The target is a Gnk2-homologous domain-containing protein from Eucalyptus, possibly a single domain of it: MLSFFTIKAAEFTHTLNTLNGHYCLNSSTFTPNSTYHANLNRVLDDLVRDVGTNPDNGFNFASSKASSSNAVYGSVMCRGDVSKKECVDCVRNASIRMTQLCRMTKVSFLWYDQRMLRYSDTNFTRKVELKPLLAGYNEENIDQSDEFMKVLNVTTDHAAREAARHPPRMYGHGDAKFSQEKTLYTFAQCVPYLSKNDSWECLRNATSSLLSLQEGKIGGRVLLPSCFVRFEIYPFYRSSSKGKVEPNS

The starting design is a 69-residue minibinder: MVKITKEELEEYKEIADKEQPSHEEPVEIDLPDGKKLTIYMNEEVVDKVLQAPDGSMFLVRTKNPKAKQ

This is the structural model for those sequences.
């Protein structure tokens, strides 16, 4: 059952580098060496350079400030429990991988366990984005699915509501036992540029999708441009105590 | 709501299992009807992601058969 669970600090970080998915809008492309291409490279460089100056929330946004036909907008978000150094290193890696996985598309998304990177030809910071959607689960079934589903409902709701609060925190998590030997872990996070109500809109959609996928699986996730939710039956995030003393030390 | 059913992903599972991707290089397989299957892998897990024509994606995670026990 818990065969995925072998975690030490270093090994936990290693498994968090798993690429979860990518999306390339193949109907919208740019020409190699075009102005758009150059602006994209500048935006990606800015995202990497500047994430280290505000690592506490692990988010960065950059734009090329070009004319609308060549404007590029990008953002990166590290998972809220990731350390400063890990965030900078992961964002640098993701910026390199992004153009390898999505060749010459104007709109692209890249999801990893501990960070998400995206860019677009339109400014996406003005509204909730519910597409593209990546949803899924771990194939193995859970025993005691009735109790599990009750606990999952409560913990996902808790994590989502915690994540929908604005500063100081854009993520939420929770753990709860559902049997003598097994604990459920749930994590939710939202981009920092949305209002509380828009953040909740995203998280409500994500949690609804997560629960509707549930047929008693041992893990699951819903990844959206504006937010995500995930659960596992092993600890996959660093728990912060209340008061947030230094979960990374 | 996800646009691709679990049953559709199971239909392509045999094709995905034959590709044997490396740990850090995903394998992309174009399927009929505008669908795409992508396989991501690390030392612990294999992720199979089916993308529908509308761009929605459904992921199934399994244990990497080469994972150490």
């Amino acid at each position: 059952m818990l065969s995925f669970f072998t975690i030490k600090a270093a090994e936990f970080t290693h498994t968090l580098n798993t690429l979860n998915g990518h999306y390339c809008l193949n109907s919208s492309t740019f020409t190699p060496n075009s102005t758009y291409h150059a602006n994209l490279n500048r935006v990606l460089d800015d995202l990497v350079r500047d994430v280290g100056t505000n690592p506490d929330n692990g988010f960065n946004f950059a734009s090329s400030k070009a004319s609308s036909s060549n404007a590029v907008y990008g953002s990166v978000m590290c998972r809220g429990d990731v350390s400063k150094k890990e965030c900078v290193d992961c964002v640098r890696n993701a910026s390199i991988r992004m153009t390898q996985l999505c060749r010459m598309t104007k709109v692209s998304f890249l999801w990893y366990d501990q960070r998400m990177l995206r860019y677009s030809d339109t400014n996406f910071t003005r509204k909730v984005e519910l597409k593209p959607l990546l949803a899924g689960y771990n194939e193995e079934n859970i025993d005691q699915s009735d109790e599990f589903m009750k606990v999952l409902n409560v913990t996902t709701d808790h994590a989502a509501r915690e994540a929908a609060r604005h500063p100081p925190r854009m993520y939420g998590h929770g753990d709860a036992k559902f049997s003598q030997e097994k604990t459920l872990y749930t994590f939710a996070q939202c981009v920092p540029y949305l209002s509380k109500n828009d953040s909740w809109e995203c998280l409500r959609n994500a949690t609804s999708s997560l629960l509707s996928l549930q047929e008693g699986k041992i893990g699951g996730r819903v990844l959206l441009p504006s937010c995500f939710v995930r659960f596992e039956i092993y600890p996959f995030y660093r728990s912060s105590s209340k008061g947030k003393v230094e979960p990374n030390s | 709501m996800v646009k691709i059913t679990k049953e559709e992903l199971e239909e392509y599972k045999e094709i995905a299992d034959k590709e044997q991707p490396s740990h850090e290089e995903p394998v992309e397989i174009d399927l009929p009807d505008g669908k795409k299957l992508t396989i991501y892998m690390n030392e612990e897990v294999v992720d199979k992601v089916l993308q529908a024509p509308d761009g929605s994606m459904f992921l199934v995670r399994t244990k990497n058969p080469k994972a150490k026990q």

The site centres on a target strand running from Leu133 to Asn138, which pairs with the binder's fourth strand through the backbones of binder Met57, Leu59 and Arg61. Target Glu139 lies just beyond it. Alongside, target Thr18 to His22 meet binder Glu28, Tyr40 and Asn42.

Every structure and binding outcome here comes from prediction, with nothing measured. Each step mutates the template, meaning the best binder so far, and is compared with it.

Problem. Binder Glu43, in a loop, has no steady target contact, while Phe58, on the fourth strand, rests against target Gly136, Tyr137 and Leu213. What do E43Q and F58M do together?

Solution. The modelled interaction gets much weaker, and the template stays. The binder can no longer be placed reliably, so new contacts cannot be read. Losing the aromatic ring or the negative charge could matter, but this step cannot separate them.

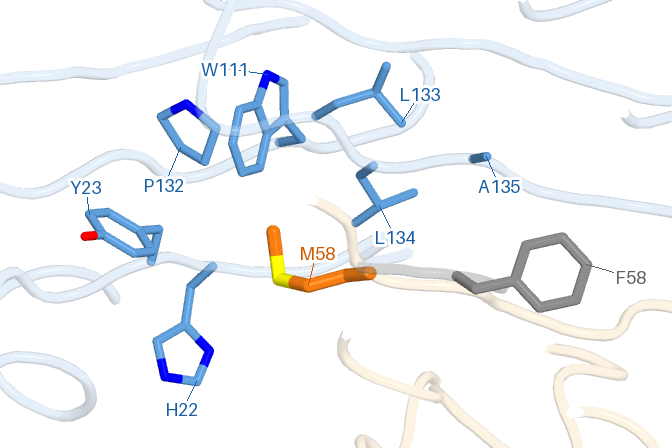
F58M, with the old side chain gray, the new one orange and target residues blue, including Tyr23, Trp111 and Leu134. Only one of the repeated predictions is pictured each time, with dashes for its possible hydrogen bonds; the text follows the consensus of the predictions, so the two can differ.

Problem. Binder loop residue His23 makes no lasting target contact, and Asp47, on the third strand, only grazes target Thr18, Leu19 and Asn20. How does the design fare with H23E and D47N?

Solution. The modelled interaction gets stronger, and both mutations enter the template. Glu23 brushes target His14, while Asn47 hydrogen-bonds to target Asn20 and the backbone of Leu19. Binder Glu43 now lies against target His14, and binder Arg61 gains a hydrogen bond to target Asn20 and a salt bridge to Asp113. An amide can donate hydrogen bonds where a carboxylate cannot, which may suit this loop, though neither mutation is tested alone.

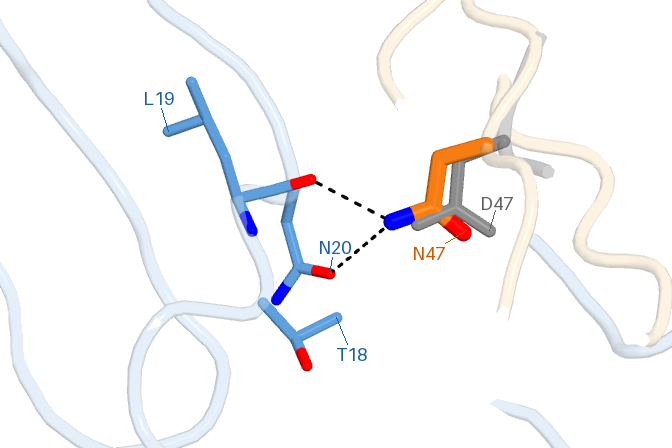
D47N beside target Thr18, Leu19 and Asn20.

Problem. Binder Lys13, in the first helix, forms a salt bridge with target Glu139. Binder Arg61 bonds to target Asn20 and Asp113, packs against Asn138, pairs its backbone with Tyr137 and Glu139, and sits near the like-charged Arg221 and Arg230. What follows from K13L with R61D?

Solution. The modelled interaction is far weaker, with no dependable placement of the binder, and both are dropped. The pair removes the positive partners of target Glu139 and Asp113 and brings a carboxylate near those acids. Repulsion is plausible, but either mutation could be responsible.

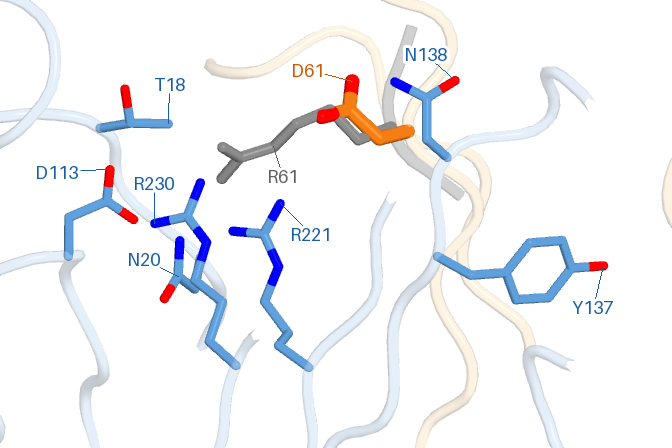
R61D among target Asn20, Asp113, Arg221 and Arg230.

Problem. Binder Lys48, on the third strand, has no consistent contact with the target. Does K48F matter?

Solution. It strengthens the modelled interaction and joins the template, although Phe48 makes no steady target contact either. Binder Met1 settles against target Leu133 and Ala135, and binder Leu9 against target Glu139. Binder Asn47 loses its bond to target Asn20, and binder Leu59 leaves target Leu134. The effect looks indirect, perhaps through the binder's own packing.

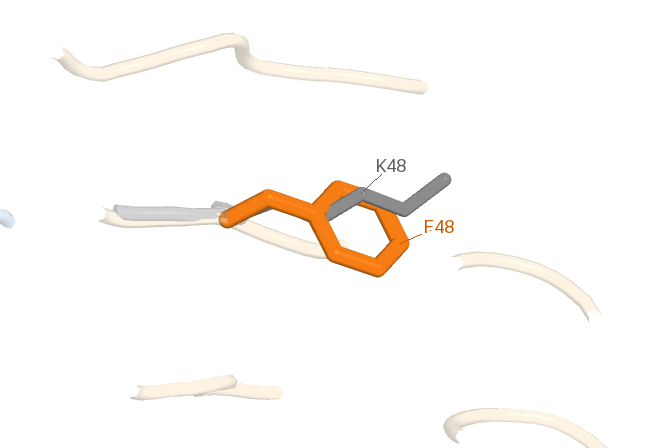
K48F, with no target residue close enough to be drawn.

Problem. Binder Glu24, in a loop, just reaches Arg97 on a target helix. What is the effect of E24Y?

Solution. The modelled interaction stays about the same, so Glu24 remains. Tyr24 hydrogen-bonds to target Arg97 through its backbone, which needs no particular side chain, and binder Arg61 comes away from target Thr18.

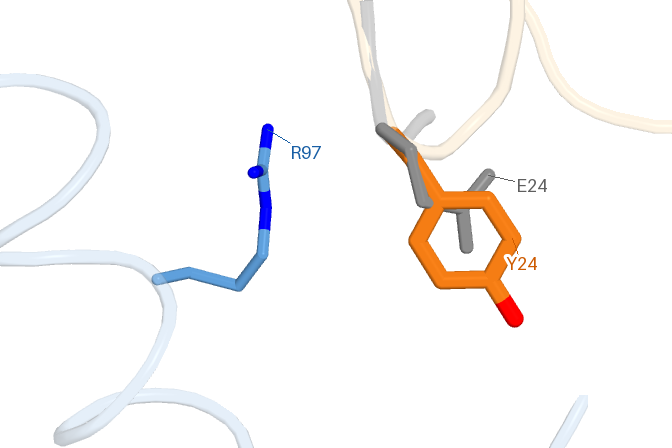
E24Y near target Arg97.

Problem. Besides its backbone pairing, binder Arg61 packs against target Thr18 and bonds to Asn20 and Asp113. What happens with R61K?

Solution. Little changes in the modelled interaction, and the template stands. Lys61 keeps the pairing but trades those side-chain partners for packing against target Asn138, a salt bridge to Glu232 and a hydrogen bond to Tyr234. One set of polar contacts may simply substitute for another.

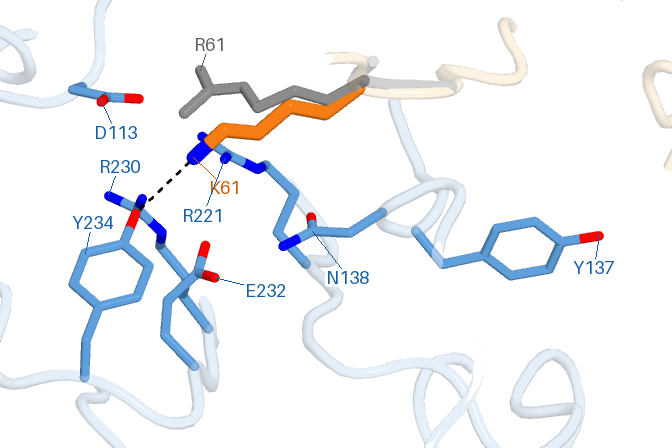
R61K with target Asp113, Asn138, Glu232 and Tyr234.

Problem. Binder loop residue Asn42 hydrogen-bonds to target Thr18, and binder Arg61 reaches target Thr18, Asn20 and Asp113. Where do N42Q and R61W lead?

Solution. They leave the modelled interaction roughly level, and neither is kept. The longer Gln42 lies against target Thr18 and Leu19, bonding to the latter's backbone. Trp61 retains the strand pairing and spreads over target Tyr137, Asn138 and Gly219 to Arg221. Broad packing may offset the lost salt bridge.

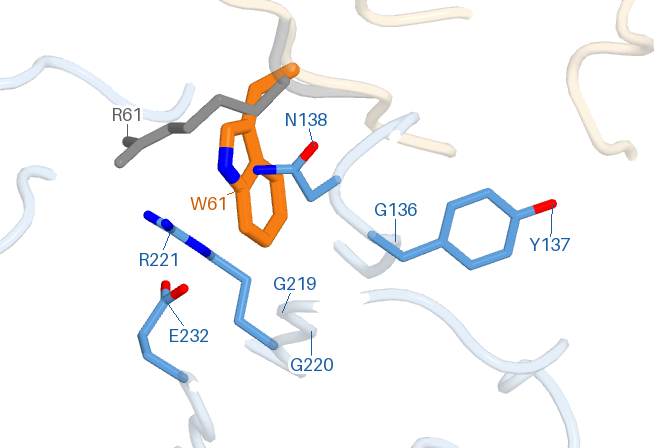
R61W with target Tyr137, Asn138, Gly219, Gly220 and Arg221.

Problem. On the binder's fourth strand, Gly55 skims target Tyr23, Pro132 and Leu133, and Thr62 packs against target Glu139. What comes of G55F with T62K?

Solution. A large drop in the modelled interaction rules out the pair. The binder shifts on the target: Phe55 meets target Leu133, Lys62 only grazes target Tyr234, and binder Met1 loses target Leu133 and Ala135. A ring may crowd a spot suited to glycine, or lysine may fit the strand less well than β-branched threonine. The two are not tested separately.

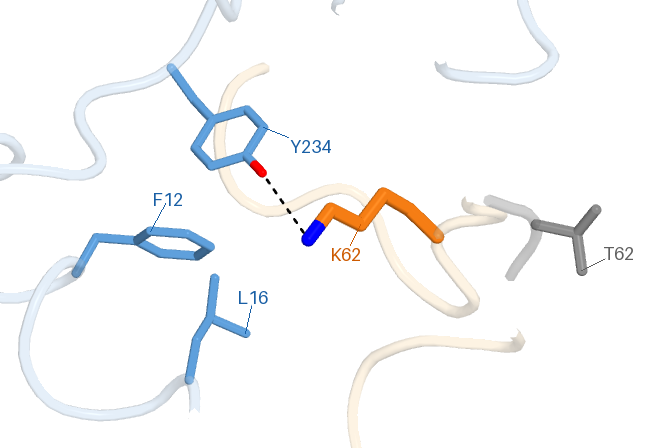
T62K, with the old binder laid onto the new pose, and target Phe12, Leu16 and Tyr234.

Problem. Binder Phe58 now lies on target Gly136 and Tyr137. What does F58M do alone?

Solution. The modelled interaction is essentially unchanged, and Phe58 stays. Met58 covers target Ala135 and Tyr137, so a flexible hydrophobic chain seems able to replace the ring. The loss in the first step may therefore reflect E43Q, the combination or the earlier template.

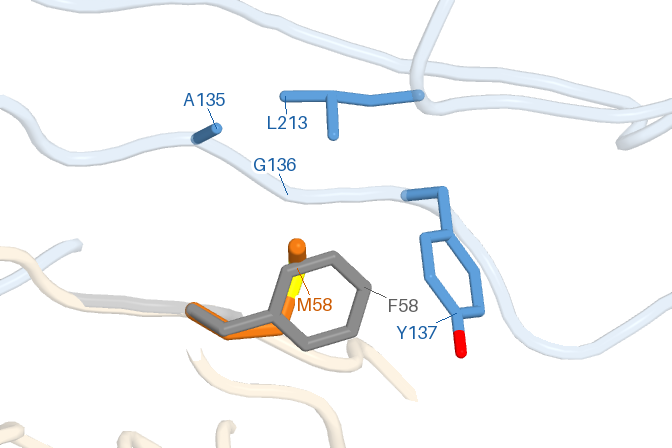
F58M with target Ala135, Gly136, Tyr137 and Leu213.

Problem. Binder Glu24 is in faint contact with target Arg97, and binder Arg61 bonds to target Asn20 and Asp113. How do E24Q and R61L compare?

Solution. The modelled interaction holds steady, as does the template. Gln24 makes the same backbone bond to target Arg97 as Tyr24 did. Leu61 keeps the strand pairing and rests against target Arg221, again suggesting that a positive charge is optional here.

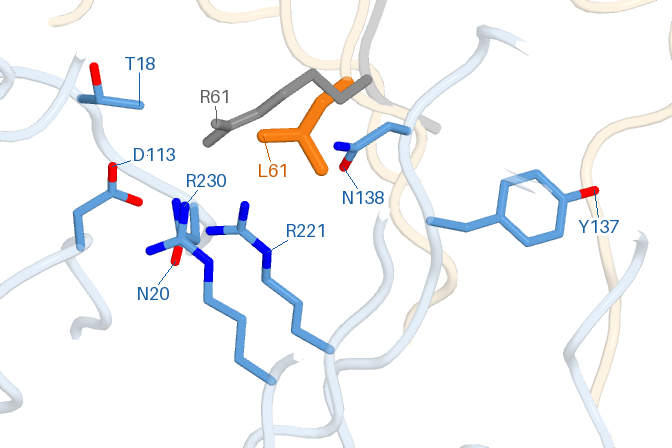
R61L with target Asn20, Asp113, Tyr137 and Arg221.

Problem. Binder Leu59 touches target Asn20 and pairs its backbone with Ala135 and Tyr137. What does L59M change?

Solution. There is no clear shift in the modelled interaction, so Leu59 is retained. Met59 preserves the pairing and packs against target Leu134, Gly136 and Arg221 instead. Either hydrophobic chain appears to fit.

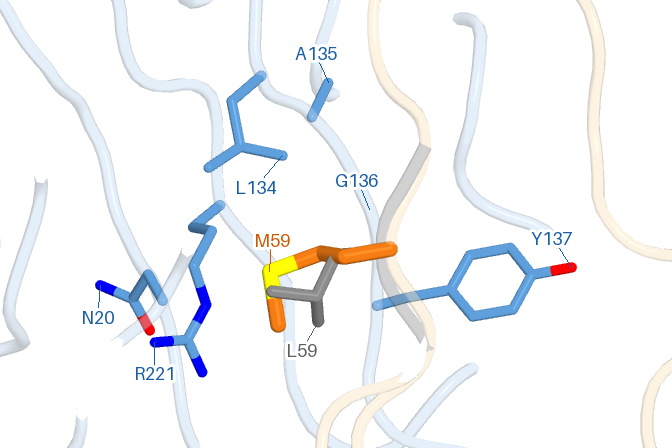
L59M with target Asn20, Leu134, Gly136 and Arg221.

Problem. Binder Glu28, on the first strand, hydrogen-bonds to target His22, and binder Asn47 to the backbone of target Leu19. What results from E28K and N47F?

Solution. The modelled interaction comes out about even, and the pair is set aside. Both hydrogen bonds disappear: Lys28 only brushes target His22 and Leu101, while Phe47 packs against target Thr18, Asn20 and Arg221. Binder Arg61 swaps target Asn20 and Asp113 for Glu232 and Tyr234. The new packing may compensate for the lost bonds.

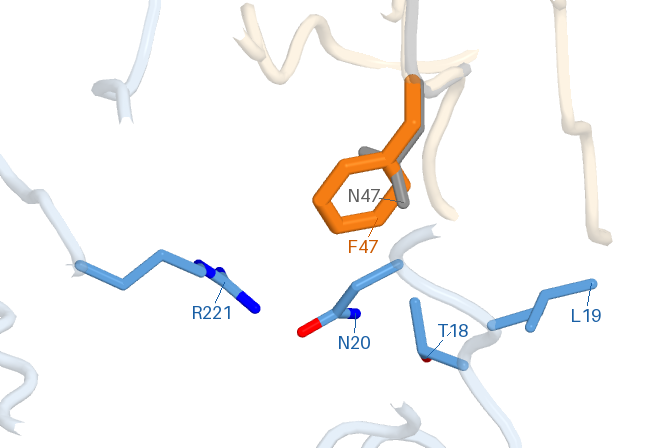
N47F with target Thr18, Leu19, Asn20 and Arg221.

Problem. The side chain of binder Arg61 contacts target Thr18, Asn20 and Asp113. What if R61A trims it to a methyl group?

Solution. Even so, the modelled interaction barely moves, and the template is unchanged. Ala61 touches target Asn138 and still pairs with Tyr137 and Glu139. The backbone probably does the main work here, so the earlier loss with K13L and R61D is hard to blame on removing arginine alone.

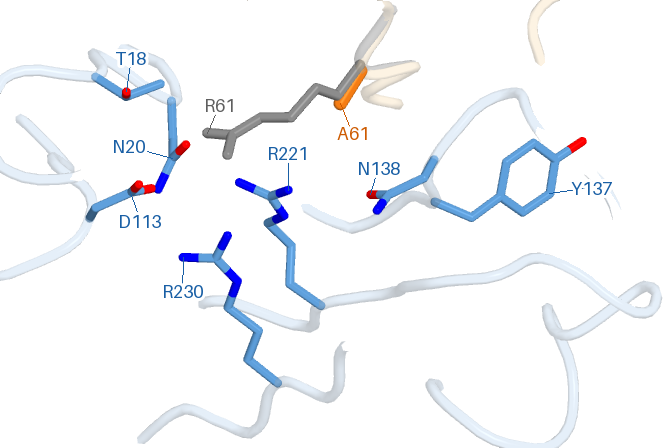
R61A with target Asp113, Tyr137 and Asn138.

Problem. Binder Leu9, in the first helix, leans on target Glu139, and binder loop residue Glu44 on target His14. What do L9I and E44S bring?

Solution. The modelled interaction is much as before, and neither is adopted. Ile9 and Ser44 hardly reach those partners, suggesting that these contacts contribute little.

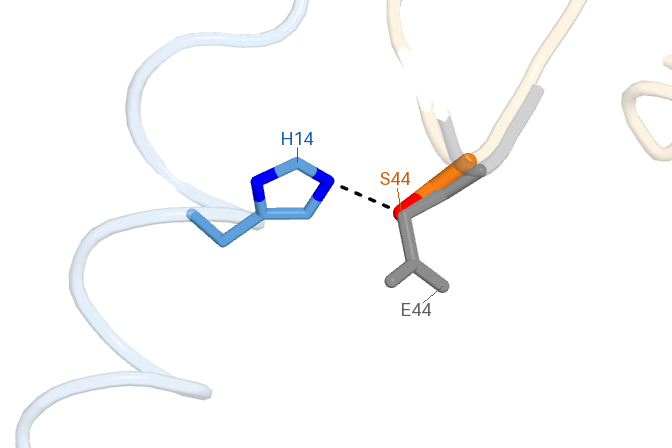
E44S near target His14.

Problem. With binder Leu9 still against target Glu139, how does L9M fare?

Solution. It makes no real difference to the modelled interaction, and Leu9 stays. Met9 only skims target Glu139, and a nonpolar chain probably gains little from that charged neighbour anyway.

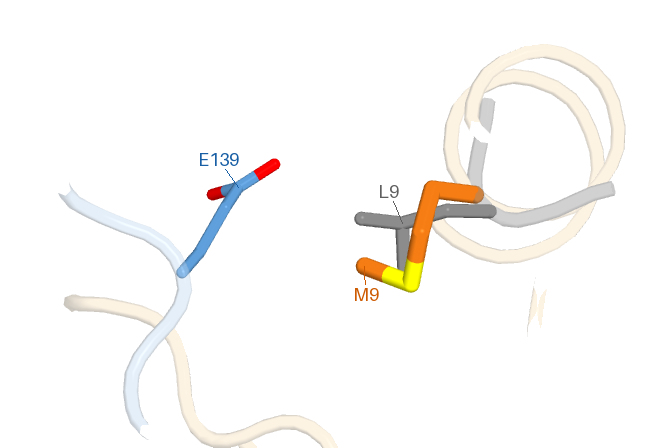
L9M near target Glu139.

Problem. Binder Ser56, on the fourth strand, lightly touches target Leu133. What follows from S56A?

Solution. The modelled interaction remains level, so the template keeps serine. Ala56 makes the same slight contact, and the hydroxyl appears dispensable.

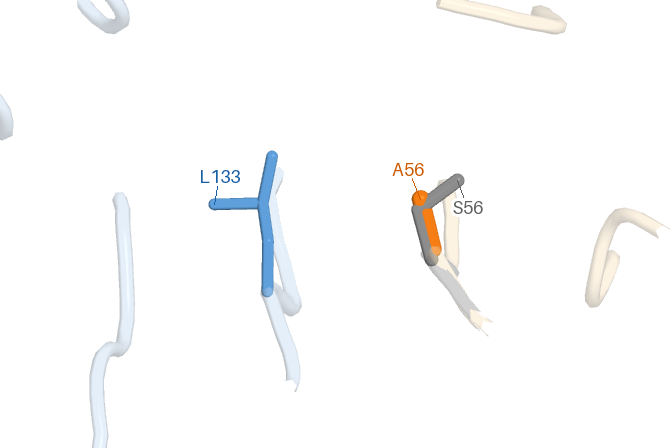
S56A near target Leu133.

Problem. Binder Lys13 forms a salt bridge with target Glu139, and binder Asn42 a hydrogen bond with target Thr18. What happens with K13H and N42S?

Solution. The modelled interaction is neither clearly stronger nor weaker, and both are left out. The shorter His13 and Ser42 scarcely reach their partners. Neither bond seems essential, perhaps because water competes for such polar groups.

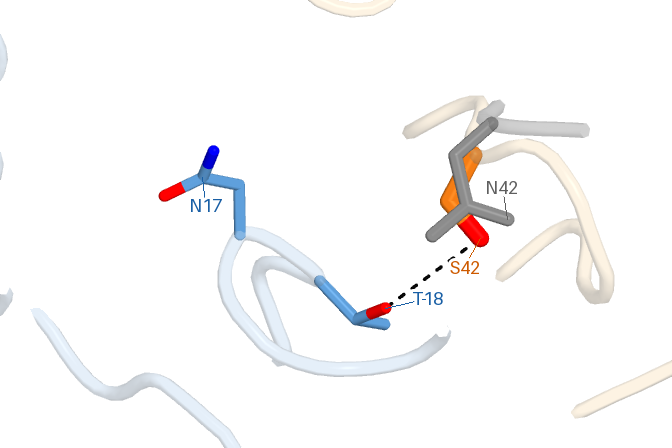
N42S near target Asn17 and Thr18.

The best design carries H23E, D47N and K48F, and its modelled interaction is much stronger than the starting design's, with a confidently predicted interface: MVKITKEELEEYKEIADKEQPSEEEPVEIDLPDGKKLTIYMNEEVVNFVLQAPDGSMFLVRTKNPKAKQ

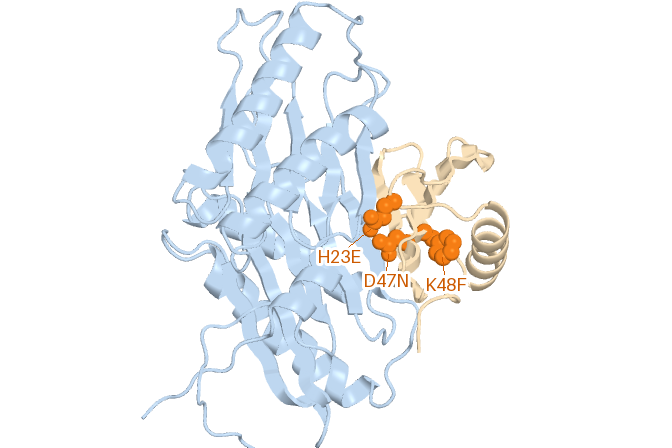
The final complex, with the target pale blue, the binder pale orange and the side chains that differ from the start as orange spheres.

The predictions favor a binder strand whose positions 57, 59 and 61 pair by backbone with target Leu133 to Glu139. Hydrophobic side chains suit the start of this stretch: Met57 against target Tyr23, Trp111 and Leu134, phenylalanine or methionine at 58, and leucine or methionine at 59. Position 61 accepts arginine, lysine, tryptophan, leucine or alanine. Beside the strand, binder Tyr40 packs against target Leu19, Gly21 and His22 and hydrogen-bonds to His22. Binder Met57 and Tyr40 are never mutated, so their importance is inferred from contacts alone.

The predictions also favor Glu23 together with a neutral Asn47 facing the target loop at Leu19, and Phe48 away from the contact surface. Polar contacts from binder positions 13, 28 and 42 appear negotiable. The combinations to avoid are E43Q with F58M, K13L with R61D, and G55F with T62K. Although no single culprit is isolated, the cautious reading is to keep Glu43, leave position 55 small, retain Thr62 and avoid an acid at 61.